The target was the bacterial thiamin biosynthesis sulfur carrier protein.

Target sequence (residues named without a prefix): MNLTVNGKPSTVDGAESLNVTELLSALKVAQAEYVTVELNGEVLEREAFDATTVKDGDAVEFLYFMGGGK

Starting antibody Fv (heavy chain H:, light chain L:, each numbered sequentially): VH: EVQLVESGGGLVQPGGSLRLSCAASGFTLRYYEMHWVRQAPGKGLEWVASIFARLSATYYADSVKGRFTISADTSKNTAYLQMNSLRAEDTAVYYCARIAVGSLAYWGQGTLVTVSS VL: DIQMTQSPSSLSASVGDRVTITCRASQRDDDDDNLAWYQQKPGKAPKLLIYSASRLQSGVPSRFSGSRSGTDFTLTISSLQPEDFATYYCQQWDSSGIYTFGQGTKVEIK

All structures and binding outcomes described here were computed, not measured.

## Variant 1

The starting design, as the first template, received H:F52->L and H:I99->L. H:F52 had rested against target L63 and F65, and H:I99 against Y64, F65 and M66. The mutations seemed to leave predicted affinity about intact, and were not kept. H:L52 lost L63 and H:L99 lost Y64, but H:L55 reached L63, so the leucines probably preserved enough hydrophobic contact.

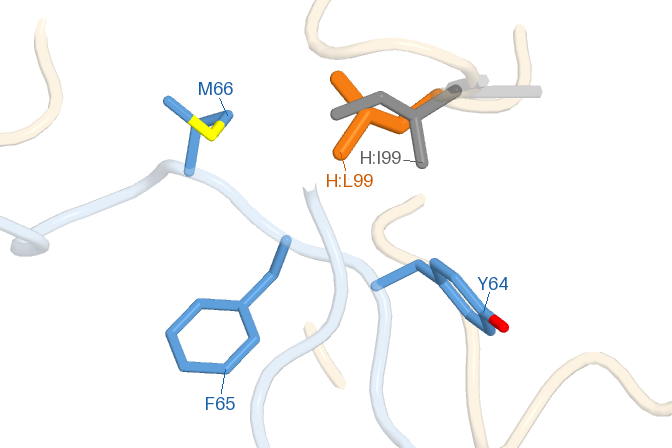
H:I99->L is shown with the old side chain in gray, the new one in orange, and target Y64, F65 and M66 in blue. Here and below, any dashes link polar atoms that lie close in one sampled model; the discussion ignores those that don't recur across predictions.

## Variant 2

H:R54->K replaced an arginine that formed salt bridges with target E38 and E61 and touched L63. H:Y59->P replaced a tyrosine that lay along G67 and G68, hydrogen-bonding to the G68 backbone. Given these mutations, binding was expected to be greatly diminished. The complex could not be modelled reliably, but proline may have both removed useful contacts and distorted the binder's backbone.

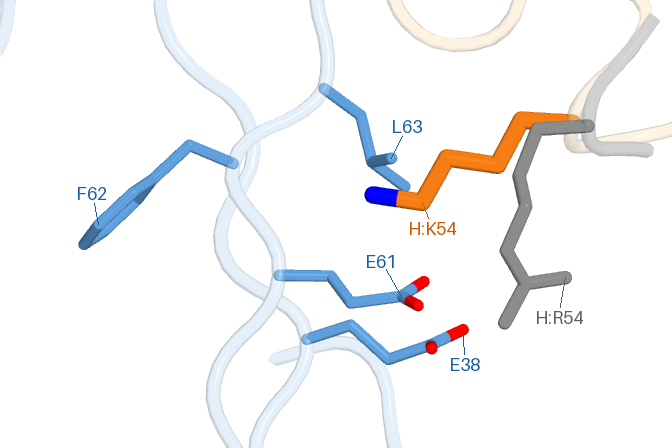
H:R54->K is superimposed on the template's pose near target E38, E61 and L63.

## Variant 3

H:F52->W enlarged the ring beside target L63 and F65, while H:G102->V replaced a glycine that grazed Y34 and M66. Relative to the template, the variant was predicted to bind far worse. No trustworthy arrangement emerged, so crowding by either side chain remained a conjecture.

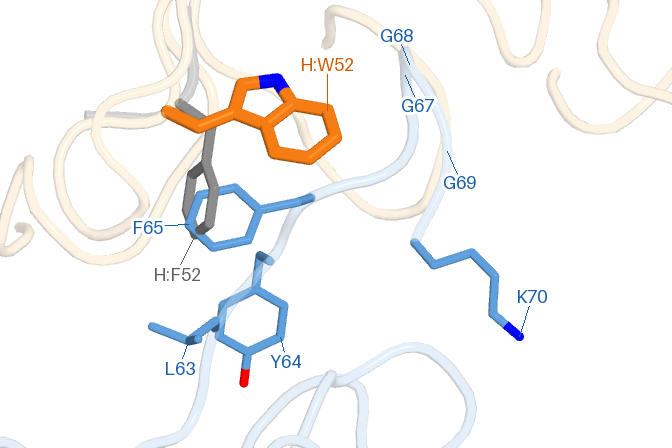
H:F52->W appears with the target segment around F65 and G67.

## Variant 4

H:E33->Q was paired with H:G102->D, at the glycine near target Y34 and M66. H:E33 had touched F65 and hydrogen-bonded to the backbone at Y64, M66 and G67. Following these mutations, the modelled complex showed essentially unchanged binding, and the template stayed. H:Q33 kept only the Y64 and F65 contacts, and H:D102 met M66, while L:Y51 and L:S52 lost Y34. The added contact with M66 may have offset the losses.

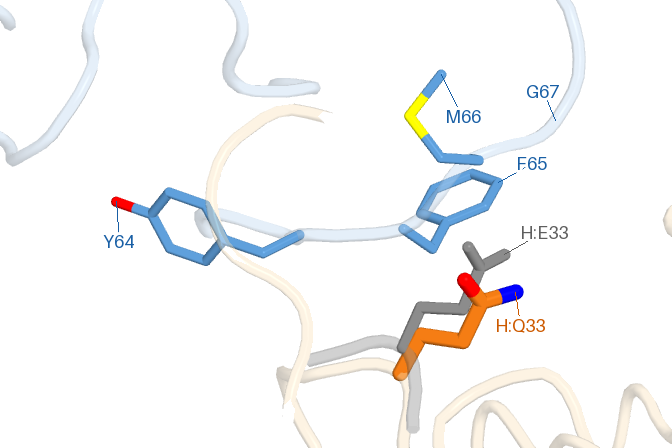
H:E33->Q is shown beside target Y64 through G67.

## Variant 5

H:Y31->T shortened a residue that touched target N6 and L63 and hydrogen-bonded to the N6 and Y64 backbones. L:G97->S altered a glycine that skirted G67 and G68. Adding both was predicted to make binding weaker. H:T31 lost N6, L:S97 made no stable contact, and hydrogen bonds from H:E33 to G67 and H:Y59 to G68 disappeared. These losses apparently outweighed new contacts from H:R30 to E61 and H:L104 to M66.

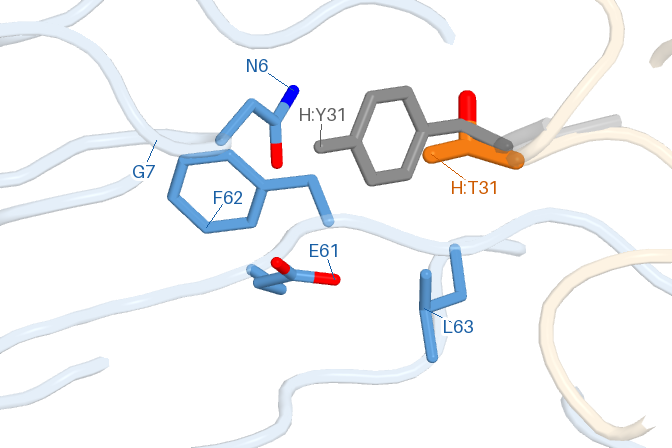
H:Y31->T appears near target N6, E61 and L63.

## Variant 6

H:E33->L removed the glutamate bonded to the target backbone at M66 and G67, and H:R98->K changed a marginal neighbor of Q31. The pair seemed to diminish predicted affinity sharply. The binder could not be placed with confidence. A leucine side chain cannot hydrogen-bond and might have suited this polar backbone poorly, although its effect was not isolated.

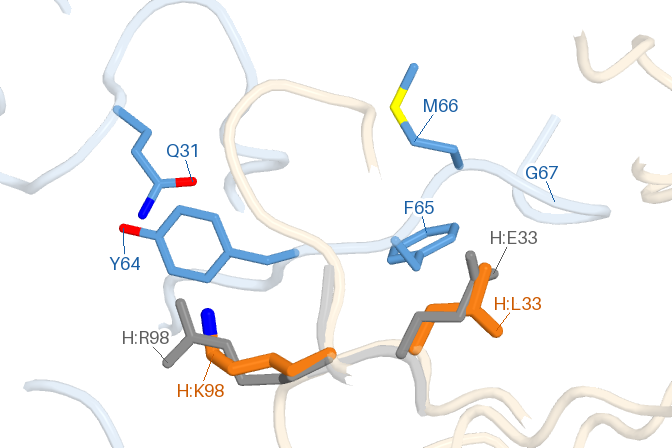
H:E33->L and H:R98->K are overlaid on the template's pose with target Q31 and Y64 through G67.

## Variant 7

L:R55->N replaced the salt-bridge partner of target E33, and L:G97->S again changed the glycine near G67 and G68. Given this pair, the expected binding was diminished. The geometry was uncertain. Lost charge pairing was a plausible cause, but so was the serine shared with variant 5.

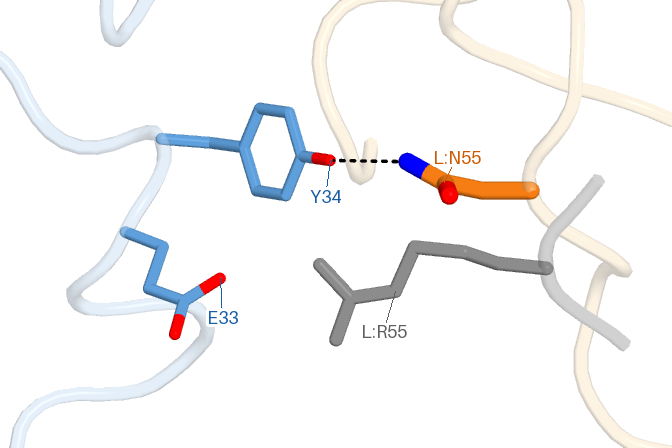
L:R55->N is shown with target E33 and Y34.

## Variant 8

H:Y31->R replaced the tyrosine contacting target N6, L63 and Y64, while H:A57->Q changed a residue without stable target contact. Relative to the template, this variant was predicted to bind better, and it became the new template. H:R31 retained the old contacts and added a salt bridge to E61, as did H:R30, whereas H:Q57 only brushed F65. Arginine probably fitted because its long stem could cover L63 while its charged tip reached the glutamate.

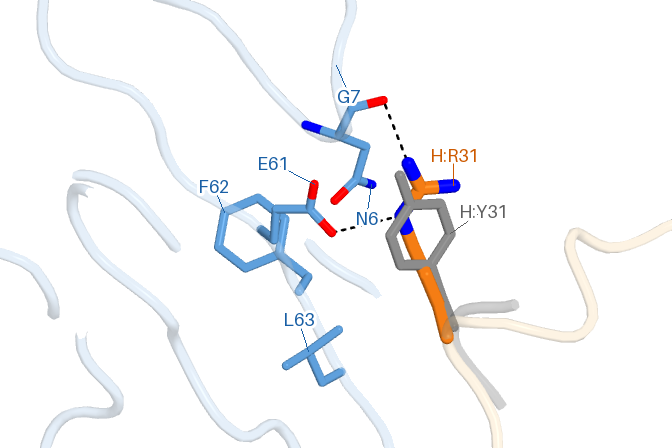
H:Y31->R appears near target N6, E61 and L63.

## Variant 9

H:R30->K changed a salt-bridge partner of target E61, and H:Y59->D removed the ring against G67 and G68. Following these mutations, the complex showed severely impaired binding in the prediction. Neither new residue held the target steadily. Despite gains elsewhere, H:E33 also lost its G67 bond and H:V101 its packing against Q31. Glycines leave the backbone exposed, and a flat ring probably covered it better than aspartate could.

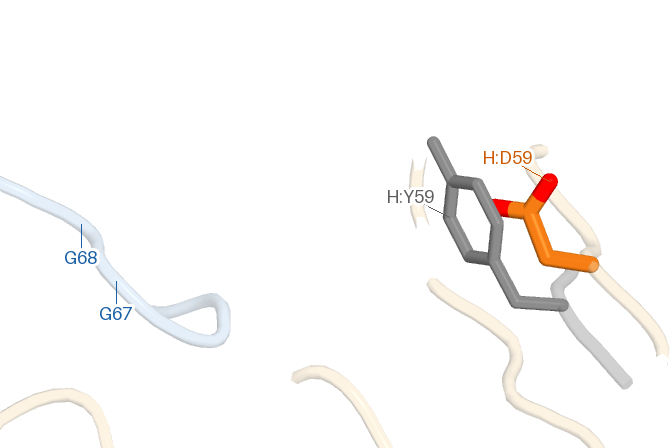
H:Y59->D is shown beside target G67 and G68.

## Variant 10

H:Y32->S removed a ring that leaned on target Y64, and H:Q57->L changed a residue at the edge of F65. Adding them was expected to make binding much weaker. No dependable structure resulted, but serine was probably too small to replace the aromatic contact.

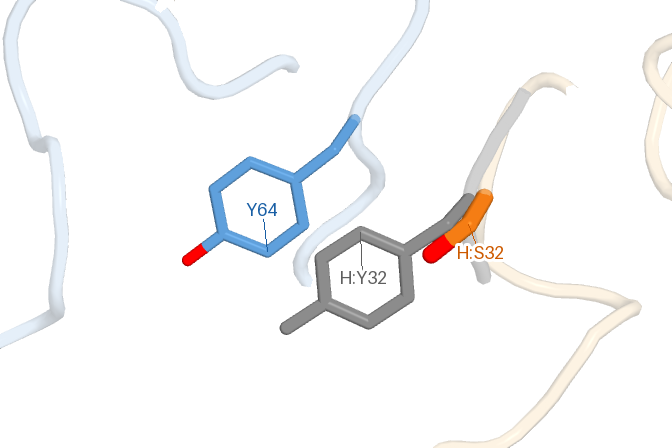
H:Y32->S appears with target Y64.

## Variant 11

H:R54->P removed the arginine contacting target E38, E61 and L63, while L:D29->Y changed a residue with no lasting target contact. The mutations seemed to leave computed affinity roughly intact, and were not carried forward. H:P54 kept only L63, and L:Y29 remained unengaged. H:R30 gained a salt bridge to E38, suggesting that nearby arginines could cover the acidic patch instead.

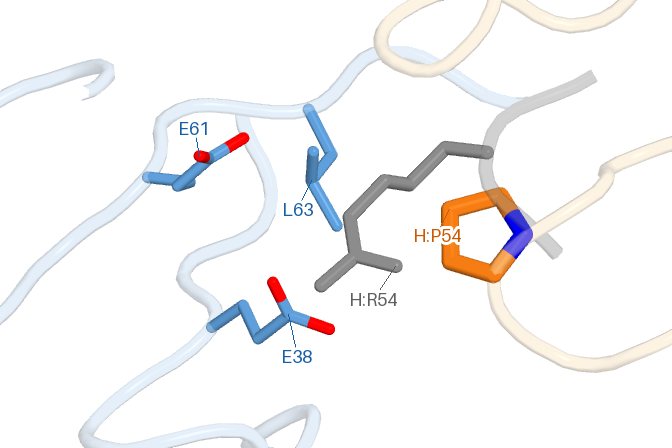
H:R54->P is shown with target E38, E61 and L63.

## Variant 12

H:Y32->M replaced the ring against target Y64, and L:S95->Q changed a serine that shared a backbone hydrogen bond with G69. Given both, binding was expected to be much diminished. H:M32 still touched Y64, but L:Q95 lost the G69 bond and H:Y59 slipped off G68. A looser hold on the target's tail, or the missing aromatic ring, may have been responsible.

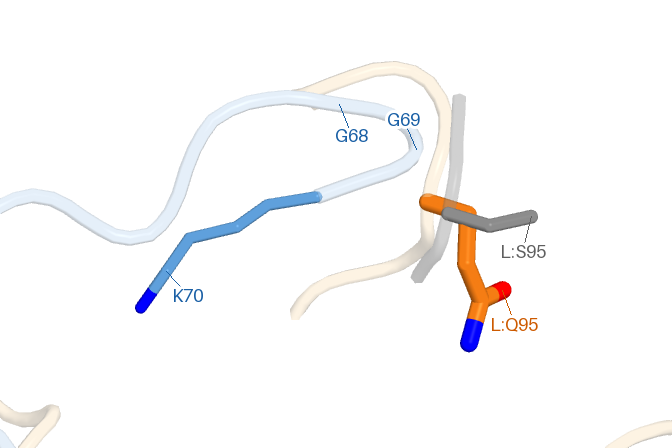
L:S95->Q appears beside target G68, G69 and K70.

## Variant 13

H:R30->G removed a side chain paired with target E61, and H:F52->W enlarged the ring on L63 and F65. Compared with the template, the variant was predicted to bind worse. That salt bridge vanished, and H:W52 touched F65 and G67 but not L63. H:Y59 lost G67, suggesting that tryptophan competed with it for space.

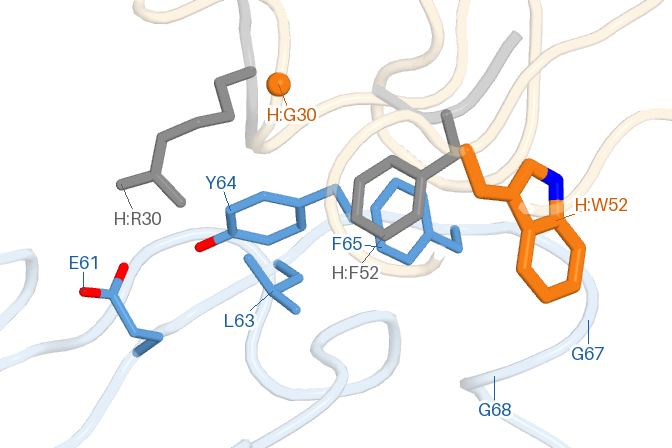
H:F52->W and H:R30->G are shown near target E61, L63, F65 and G67.

## Variant 14

L:Y51->K replaced a framework tyrosine against target Y34, and L:S95->D changed the backbone partner of G69. Following these mutations, the modelled complex showed impaired binding. L:D95 kept its bond, but L:K51 disengaged. L:R55 replaced L:S52 in hydrogen-bonding to Y34, while H:V101 lost its bond to Q31 and H:I99 left F65. Disruption around Y34 was the likelier cause.

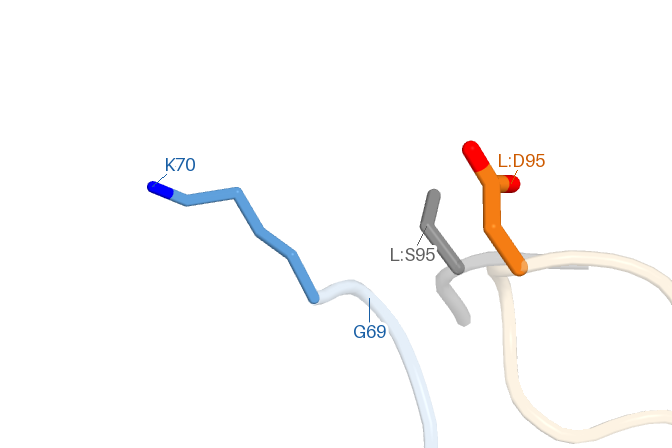
L:S95->D appears with target G69 and K70.

## Variant 15

H:R30->Y replaced an arginine paired with target E61, and L:Y99->L changed a tyrosine in faint contact with M66. Adding these was predicted to make binding far weaker. L:L99, H:E33 and H:H35 closed around M66, but neither H:Y30 nor H:R54 formed a salt bridge with E61, and H:E33 and H:Y59 lost G67. Extra packing apparently could not repay those losses.

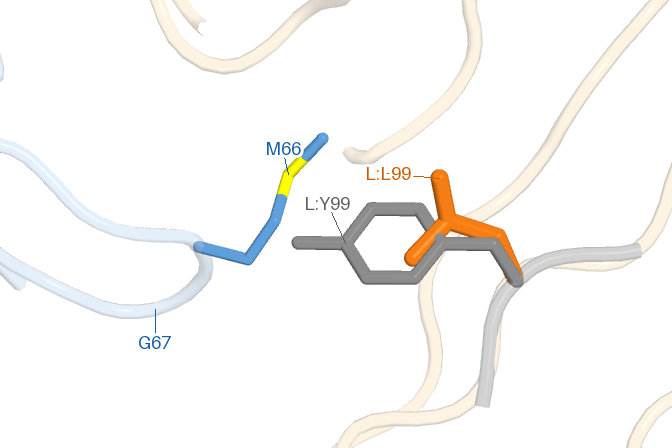
L:Y99->L is shown beside target M66 and G67.

## Variant 16

H:F52->L trimmed the residue on target L63 and F65, and H:G102->Y replaced the glycine that scarcely reached Y34 and M66. The pair seemed to enhance predicted affinity, and was kept. H:Y102 lay against both Y34 and M66, H:L52 held F65, H:L55 took up L63, and L:R55 hydrogen-bonded to Y34. H:R54 lost its E61 salt bridge, and H:Y59 lost G68. The tyrosine plausibly filled a gap between two large target side chains, although neither mutation was tested alone.

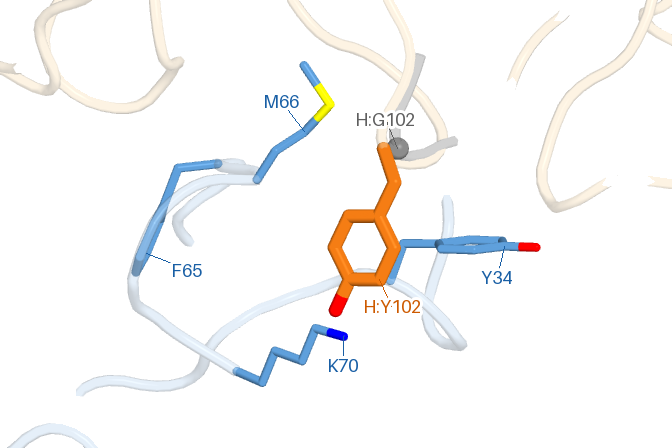
H:G102->Y appears near target Y34, F65 and M66.

## The final design

Variant 16 was the best overall, carrying H:Y31->R, H:F52->L, H:A57->Q and H:G102->Y. It was predicted to bind far better than the starting design, with moderate confidence in the modelled interface.

Final sequence: VH: EVQLVESGGGLVQPGGSLRLSCAASGFTLRRYEMHWVRQAPGKGLEWVASILARLSQTYYADSVKGRFTISADTSKNTAYLQMNSLRAEDTAVYYCARIAVYSLAYWGQGTLVTVSS VL: DIQMTQSPSSLSASVGDRVTITCRASQRDDDDDNLAWYQQKPGKAPKLLIYSASRLQSGVPSRFSGSRSGTDFTLTISSLQPEDFATYYCQQWDSSGIYTFGQGTKVEIK

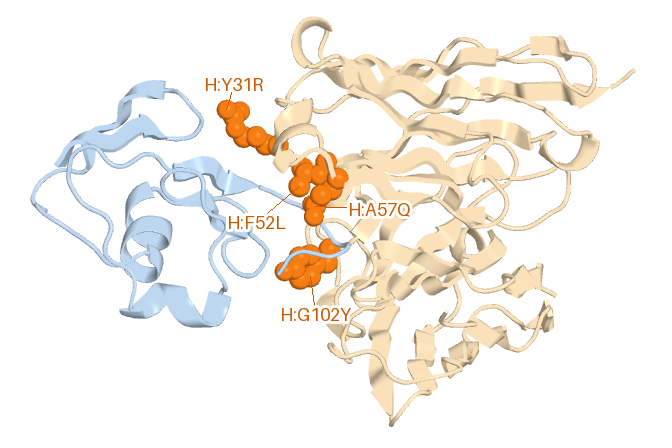
The final complex shows the target in pale blue, the binder in pale orange and the mutated side chains as orange spheres.

The predictions favored a binder that covered target L63 through M66 with aromatic or aliphatic side chains: H:Y32, H:L52, H:L55 and H:I99. Target E38 and E61 called for positive charge, supplied in the end by H:R54 and H:R31. Target Y34 suited the rings of H:Y102 and L:Y51, with H:V101 alongside and L:R55 paired to target E33. The glycine-rich tail was held by hydrogen bonds from H:E33 and L:Y99 and by the flat ring of H:Y59.

The predictions disfavored variants that lost the tyrosines at H:32, H:59 or L:51, lost the arginines at H:30 or L:55, or carried tryptophan at H:52, leucine at H:33 or serine at L:97. Because all mutations came in pairs, each of these preferences remained an inference.